The target was a phosphohydrolase from Pseudomonadota.

Target sequence: MPDIEETKEWVGLLHAGQVDKTGAPYITHVMGVYERLCRLFPEAGIDVRLAALLHDTVEDCDISPDDLRARGYSENTIAIVEAVTIDPSDGFTYQQRMENLAATGPLAAVQVKVCDLMDNSDPVRLAKLPPERAQSLAKRYQRALEVMRKRLSRG

Starting minibinder sequence: SDSERMHELVLQAIDANIKVAKAFQAAVDAKKGLDAISDPIERLRSLMRQAGELADKMRRKAQ

This is the structural model for those sequences.
Amino acid sequence: MPDIEETKEWVGLLHAGQVDKTGAPYITHVMGVYERLCRLFPEAGIDVRLAALLHDTVEDCDISPDDLRARGYSENTIAIVEAVTIDPSDGFTYQQRMENLAATGPLAAVQVKVCDLMDNSDPVRLAKLPPERAQSLAKRYQRALEVMRKRLSRG
Amino acid sequence: SDSERMHELVLQAIDANIKVAKAFQAAVDAKKGLDAISDPIERLRSLMRQAGELADKMRRKAQ
């Protein structure tokens, strides 16, 4: 099974040249999610911490769950990544996907998604976007965070 | 316990993040309002200049 440092190196290669909505290197977002997870959820095990690093590889990097398995990641790590991966063909809106994740998703997937939402909603990053787009995203992330917060308050 | 304290801290951090997102949205609305002033101000300034030119003409005719 790849360790944290091996996974950091690999996701750095996978996201090389990828930029976020503001034009910043995408690896900055990936590391921001990982660092938040470690800070906010210090009892999260290795599988959850690996999933935080890997959380956008299936969505963005032409990586399949089978590619993760072949690399040696556990089924639990893969399940968390799949739980946070958007399937655009599922017919749900973004908010419906967040509600579904909060209602029935693994706790670890909710923890990773909270960290993802907190990194994405950073006002310094949002301020770099056109104001209307930044406002729409801030509202989207606010609503998603409210749903995840409610799930985490139940345990 | 430290686990219970961490859980509460996480919920508070999420709540704070939500407040930041709300404040950001409010700031965008305020900026839109300020930006909307520029076109009416330009029109007002133009109308005041036109009014001044006409007033000058009227004074000259009144002798």

All structures, and all judgements of whether a substitution strengthened, weakened or preserved binding, were computed rather than measured.

The first mutant carried D15N in the binder's first helix, and neither it nor the parent sequence was predicted to be the better binder. Binder D15 had formed a salt bridge with target R149. The uncharged N15 simply rested against that arginine, while binder L11 gained a backbone hydrogen bond to it. The charge pair appeared dispensable, and the parent sequence was retained.

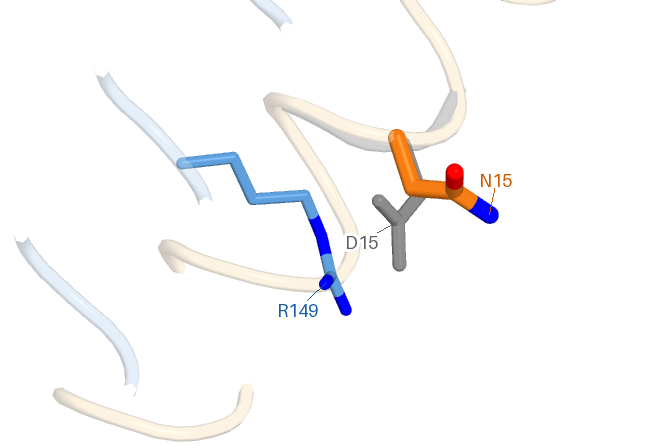
D15N beside target R149, with the old side chain in gray, the new one in orange and the target in blue. Each close-up shows one of several predicted models, with close polar atoms joined by dashes; some don't hold up in repeat predictions, and the text doesn't count them.

D15E produced essentially unaltered predicted binding and was not adopted. Glutamate, one methylene longer than aspartate, preserved the salt bridge to target R149, and the backbone hydrogen bond from binder L11 appeared again. The extra reach offered no evident advantage.

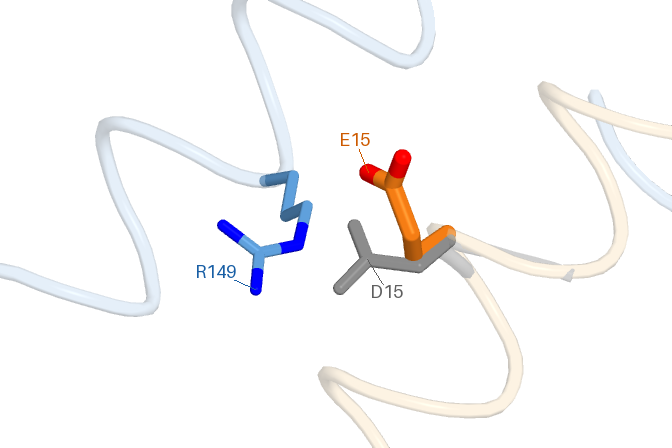
D15E shown with target R149.

According to the prediction, the mutant combining A13I, I18L and A21K bound far worse than the parent sequence, and it was discarded. In the first helix, I13 reached target L40, which alanine had only grazed, and L18 added target Q142 to the L145 and E146 contacts of I18. K21 hydrogen-bonded to target S121 and lay against Q142. However, binder N17 lost its own hydrogen bond to S121, and binder F24 lost contact with target P123. Lysine may have disturbed this region, but the substitutions could not be assessed separately.

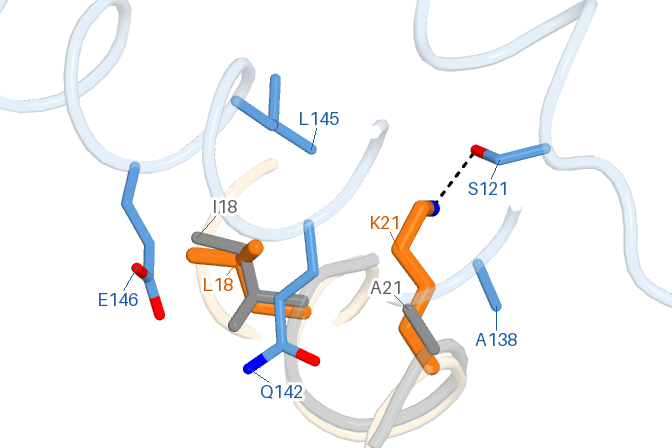
I18L and A21K among target S121, A138, Q142, L145 and E146.

Between the parent sequence and the I18F mutant, the parent was by far the better predicted binder and was kept. Binder I18 had lain against target L145 and E146, whereas the mutant yielded no reliable model of the complex. A rigid aromatic ring was probably too bulky for this spot on the target helix.

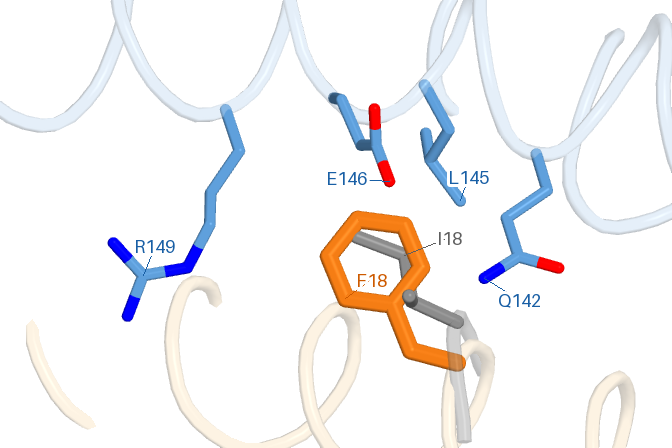
I18F with target Q142, L145, E146 and R149.

I14Y led to much weaker predicted binding and was rejected. Binder I14 had nestled among target V114, L145 and R149, a site suited to an aliphatic side chain. With tyrosine, the binder could not be placed with confidence, suggesting that the site lacked room for the ring.

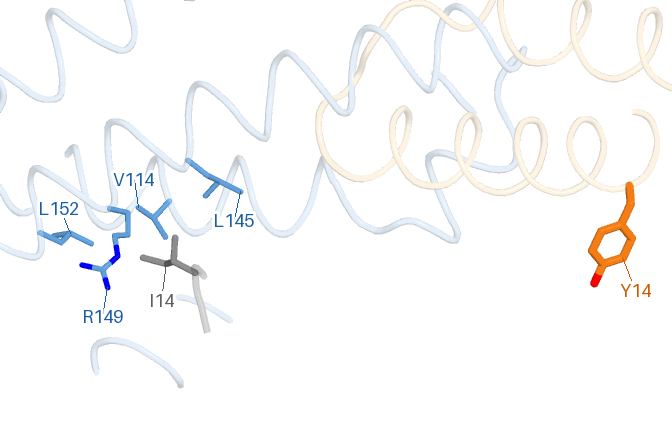
I14Y overlaid on the parent's pose, near target V114, L145, R149 and L152.

A mutant carrying M6P, A21Y and Q25K was predicted to bind better than the parent sequence, and replaced it. P6 gave up methionine's contact with target P42, and binder S3 lost its hydrogen bond to target E43. K25 only brushed target Q135, where Q25 had made hydrogen bonds to Q135 and Q142. In contrast, Y21 lay against target A138, K139 and Q142 and hydrogen-bonded to Q142, in a region that alanine had scarcely reached. Binder L34 also met target P123 and V124. Filling the space at position 21 was a plausible source of the gain, although this mutant did not isolate it.

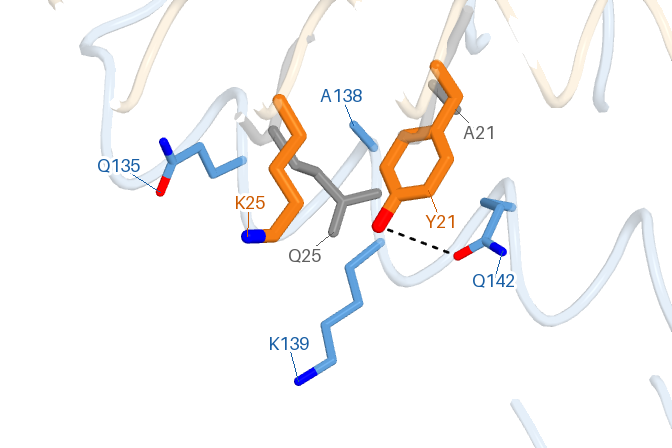
A21Y and Q25K with target Q135, A138, K139 and Q142.

Of the new parent sequence and its P6M revertant, the revertant was the better predicted binder and was carried forward. Proline had made no persistent contact with the target, whereas M6 settled against target L40 and P42. The hydrogen bond from binder S3 to target E43 returned, and binder M48, in the second helix, gained a backbone hydrogen bond to target R39. Methionine likely helped by covering a nonpolar patch and by suiting a helix better than proline, which lacks a backbone amide hydrogen.

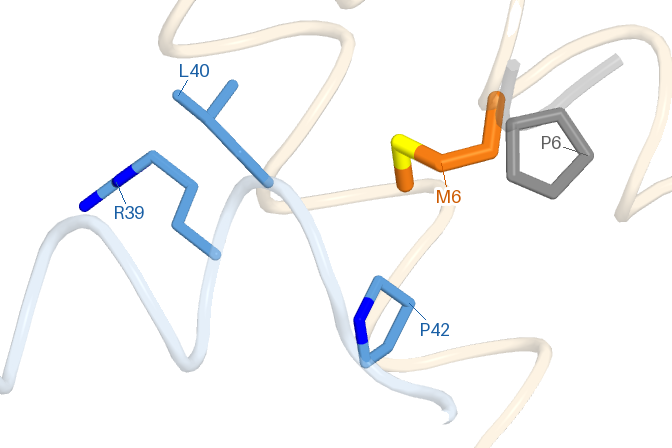
P6M near target R39, L40 and P42.

Y21E produced far weaker predicted binding and was set aside. Tyrosine had covered target A138, K139 and Q142, but glutamate left no dependable bound arrangement. Despite the nearby lysine, this site seemed to favor nonpolar surface over a carboxylate, which is costly to remove from water.

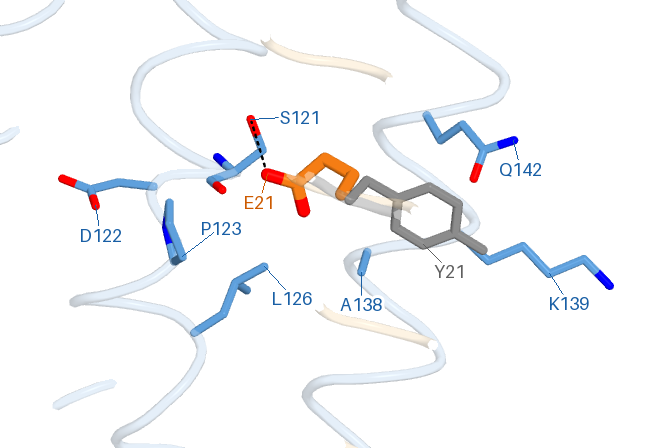
Y21E among target S121, D122, P123, L126, A138, K139 and Q142.

By the prediction, the F24W mutant bound about as well as the parent sequence, which stayed in place. Binder F24 had contacted target L126, A127 and A134. The larger indole kept L126 and A134 but exchanged A127 for Q135 and A138. Meanwhile, binder D29 lost its hydrogen bond to Q135, and binder L34 parted from target P123 and V124. These gains and losses may have cancelled.

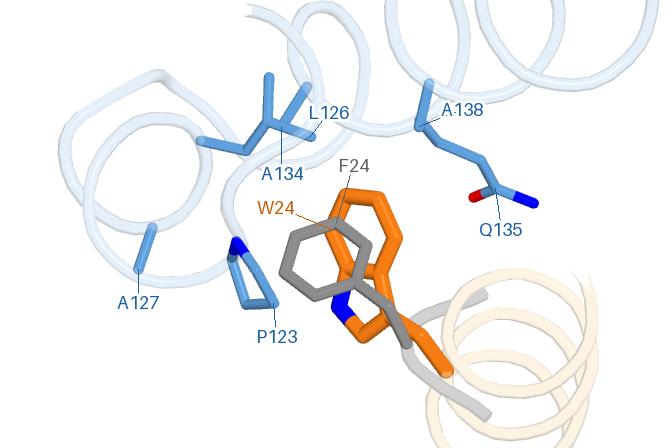
F24W with target P123, L126, A127, A134, Q135 and A138.

Compared with the mutant bearing M6L, I14F and I41M, the parent sequence was much the better predicted binder and was retained. The substitutions altered contacts with target L40 and P42 (binder M6), V114, L145 and R149 (binder I14), and P123 (binder I41, in the second helix). No trustworthy complex emerged. Crowding by F14 would agree with the I14Y result, but the other substitutions could also have contributed.

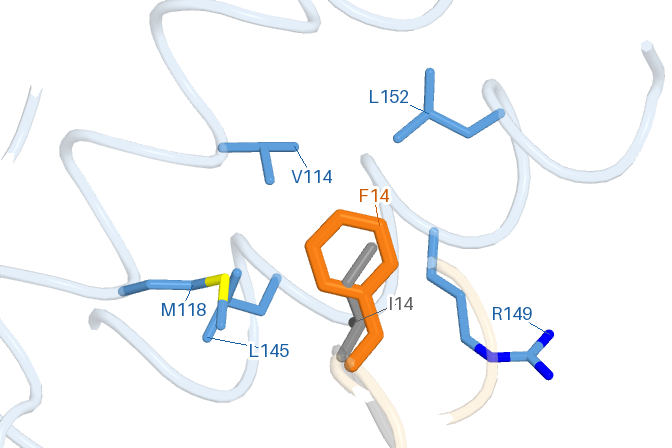
I14F among target V114, M118, L145, R149 and L152.

I14T left predicted binding about unchanged and was not kept. Threonine, branched like isoleucine but smaller and more polar, still touched target L145 and R149 but no longer V114. Binder Y21 moved away from target K139 and formed hydrogen bonds with target S121 and the L117 backbone, perhaps compensating. Position 14 thus appeared to tolerate a smaller side chain more readily than an aromatic one.

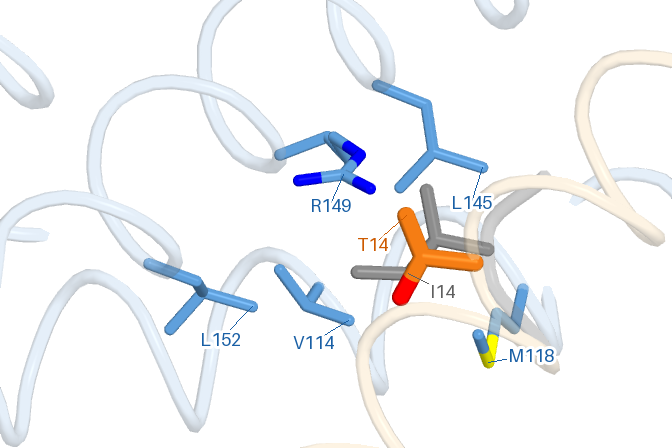
I14T with target V114, M118, L145, R149 and L152.

The mutant with V10F, Y21R and V28A was computed to bind far worse than the parent sequence and was dropped. Binder V10 had sat against target L40 and F41, Y21 against A138, K139 and Q142, and V28 against P131 and Q135. The mutant could not be reliably positioned on the target. Added bulk at position 10, charge at 21 and lost surface at 28 were all possible causes.

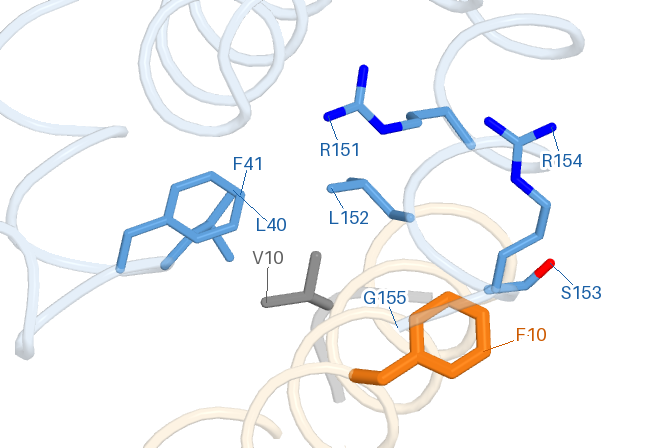
V10F overlaid on the parent's pose, with target L40, F41 and R151 through G155.

When V28A was tested alone, neither mutant nor parent sequence was the better predicted binder, and valine was retained. Alanine kept the contact with target Q135 but lost P131, and binder D29 lost its hydrogen bond to Q135. These contacts near the end of the first helix seemed to matter little, which pointed to V10F, Y21R or their combination as the likelier problem in the preceding mutant.

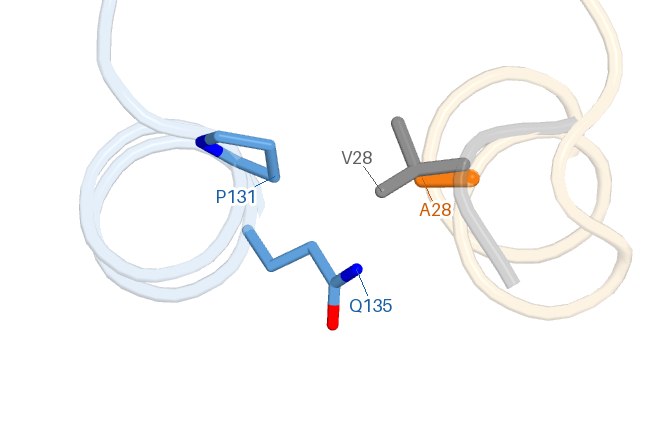
V28A beside target P131 and Q135.

G52Y, in the second helix, produced weaker predicted binding and was not adopted. Glycine had hardly touched target R39, and tyrosine pressed against it, but the backbone hydrogen bond between binder M48 and R39 disappeared. Binder Y21 also shifted from target K139 toward S121 and Y141. The added ring may have hindered the close approach of the second helix.

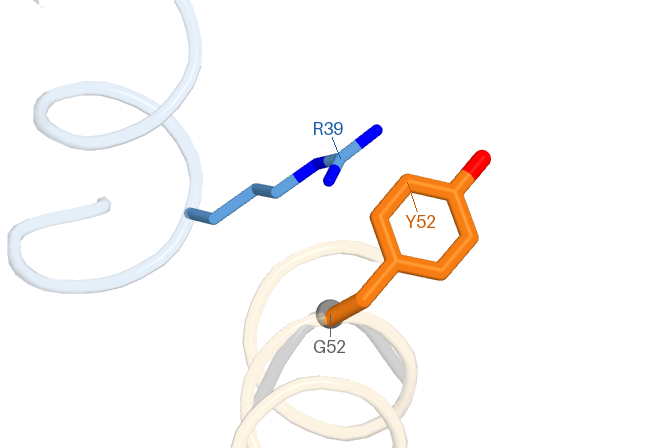
G52Y next to target R39.

According to the prediction, the D29A mutant bound no differently from the parent sequence, which was kept. Binder D29 had hydrogen-bonded to target Q135, whereas alanine made only a glancing contact. A bond at the rim of the interface competes with water, which may explain why its removal cost so little.

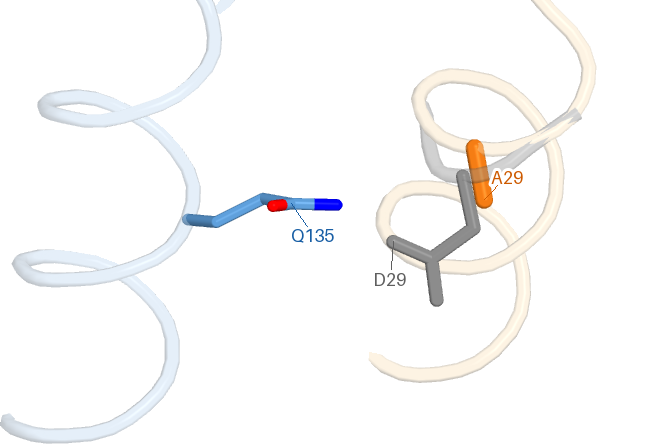
D29A shown with target Q135.

Neither the D15Y mutant nor the parent sequence emerged as the better predicted binder, so aspartate remained. Tyrosine replaced the salt bridge with packing against target R149, and binder L11 again gained a backbone hydrogen bond to that residue. Together with D15N and D15E, this suggested a permissive position that required neither a negative charge nor a particular size.

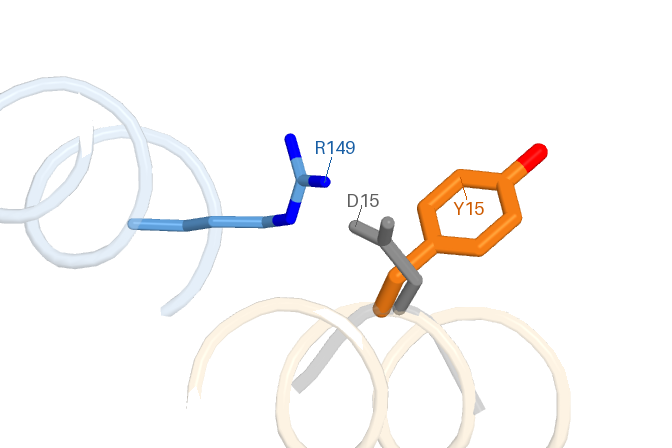
D15Y beside target R149.

R59K produced no appreciable change in predicted binding and was not carried forward. Near the end of the second helix, binder R59 had hydrogen-bonded to the backbone of target C38. Lysine kept the positive charge but only skimmed target C38 and P42, implying that this hydrogen bond contributed little.

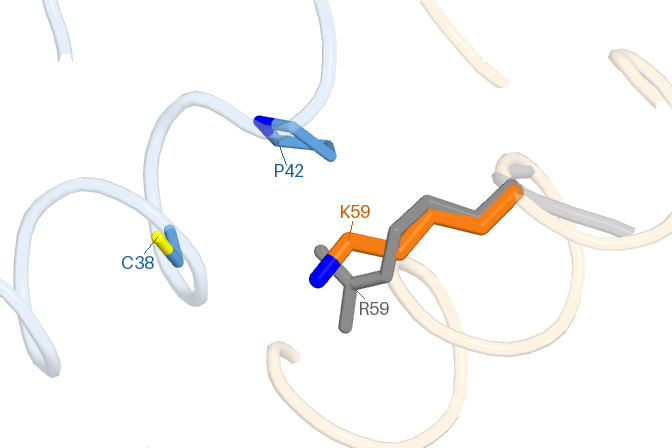
R59K near target C38 and P42.

The Y21L mutant was predicted to bind better than the parent sequence and took its place. Tyrosine had lain against target A138, K139 and Q142. Leucine retained A138 and Q142 and traded K139 for S121 and Y141. Binder K22 gained contact with Q142, and binder F24 and K25 with A138, although binder I18 lost Q142. The compact nonpolar side chain probably fitted between the target helices more snugly, letting its neighbors settle against the surface.

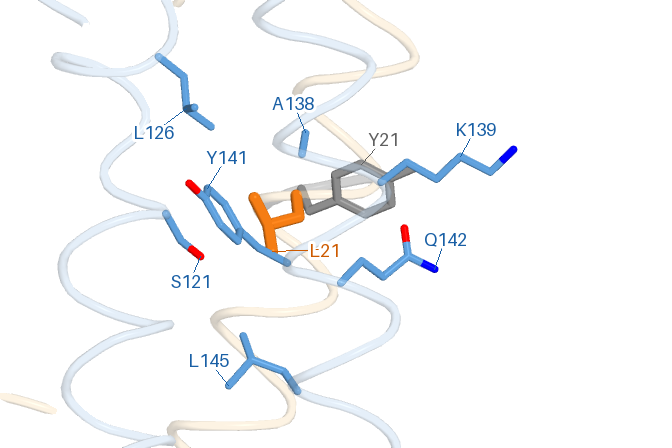
Y21L among target S121, L126, A138, K139, Y141, Q142 and L145.

Of the parent sequence and the mutant combining A13T, I14T and L21R, the parent was by far the better predicted binder and was retained. Binder A13 had lain just within reach of target L40 and M118, I14 against V114, L145 and R149, and L21 against S121, A138, Y141 and Q142. The mutant gave no credible complex. I14T alone had been tolerated in the Y21 background, and every mutant with a charged residue at position 21 had fared poorly. L21R was therefore a likely contributor, though effects of A13T or of the combination could not be excluded.

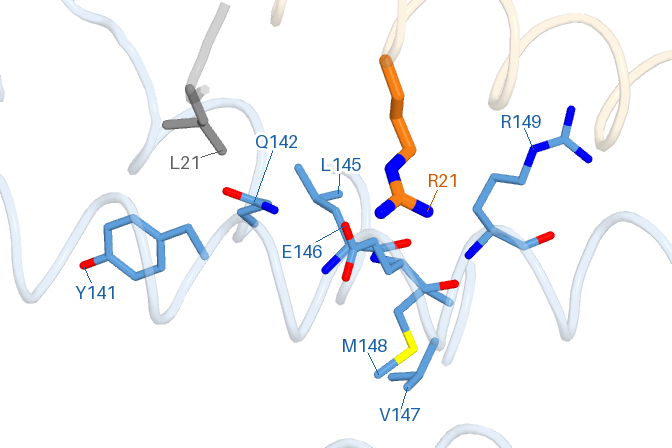
L21R overlaid on the parent's pose, with target Y141, Q142 and L145 through R149.

The best design overall was the Y21L mutant, which differed from the starting sequence by A21L and Q25K. It was predicted to bind far better than the starting design, with a confidently modelled interface.

Final sequence: SDSERMHELVLQAIDANIKVLKAFKAAVDAKKGLDAISDPIERLRSLMRQAGELADKMRRKAQ

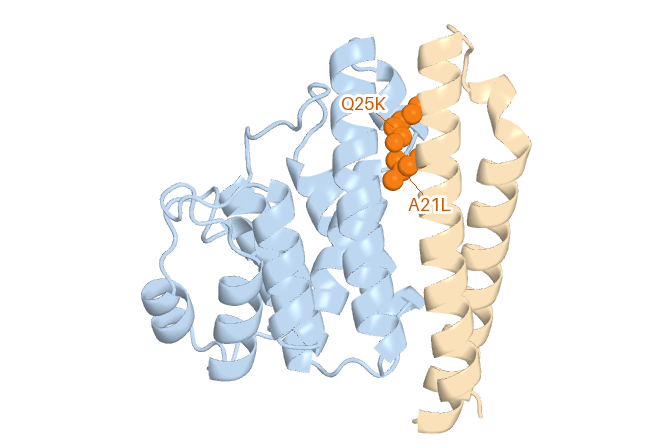
The final complex, with the target in pale blue, the binder in pale orange and the side chains that differ from the start as orange spheres.

Overall, the predictions favored a largely nonpolar face along the binder's first helix. At position 21, facing target S121, A138, Y141 and Q142, leucine was preferred to tyrosine. Methionine was favored over proline at position 6, against target L40 and P42. Isoleucine suited position 14, beside target V114, L145 and R149, with threonine tolerated, and also position 18, beside L145 and E146. Either phenylalanine or tryptophan served at position 24, over target L126 and A134. The modelled interface also included binder V10, L11, N17 and K25 and second-helix residues such as L34 and M48, whose individual contributions were not isolated. Positions 15, 28, 29 and 59 accepted the substitutions tried without predicted benefit or cost.

The predictions argued against aromatic rings at positions 14 and 18, a bulky replacement for G52, and charge at position 21, where glutamate was unfavorable alone and lysine and arginine were seen only in unfavorable combinations. Well-fitted nonpolar side chains appeared to matter more on this target than peripheral salt bridges or hydrogen bonds.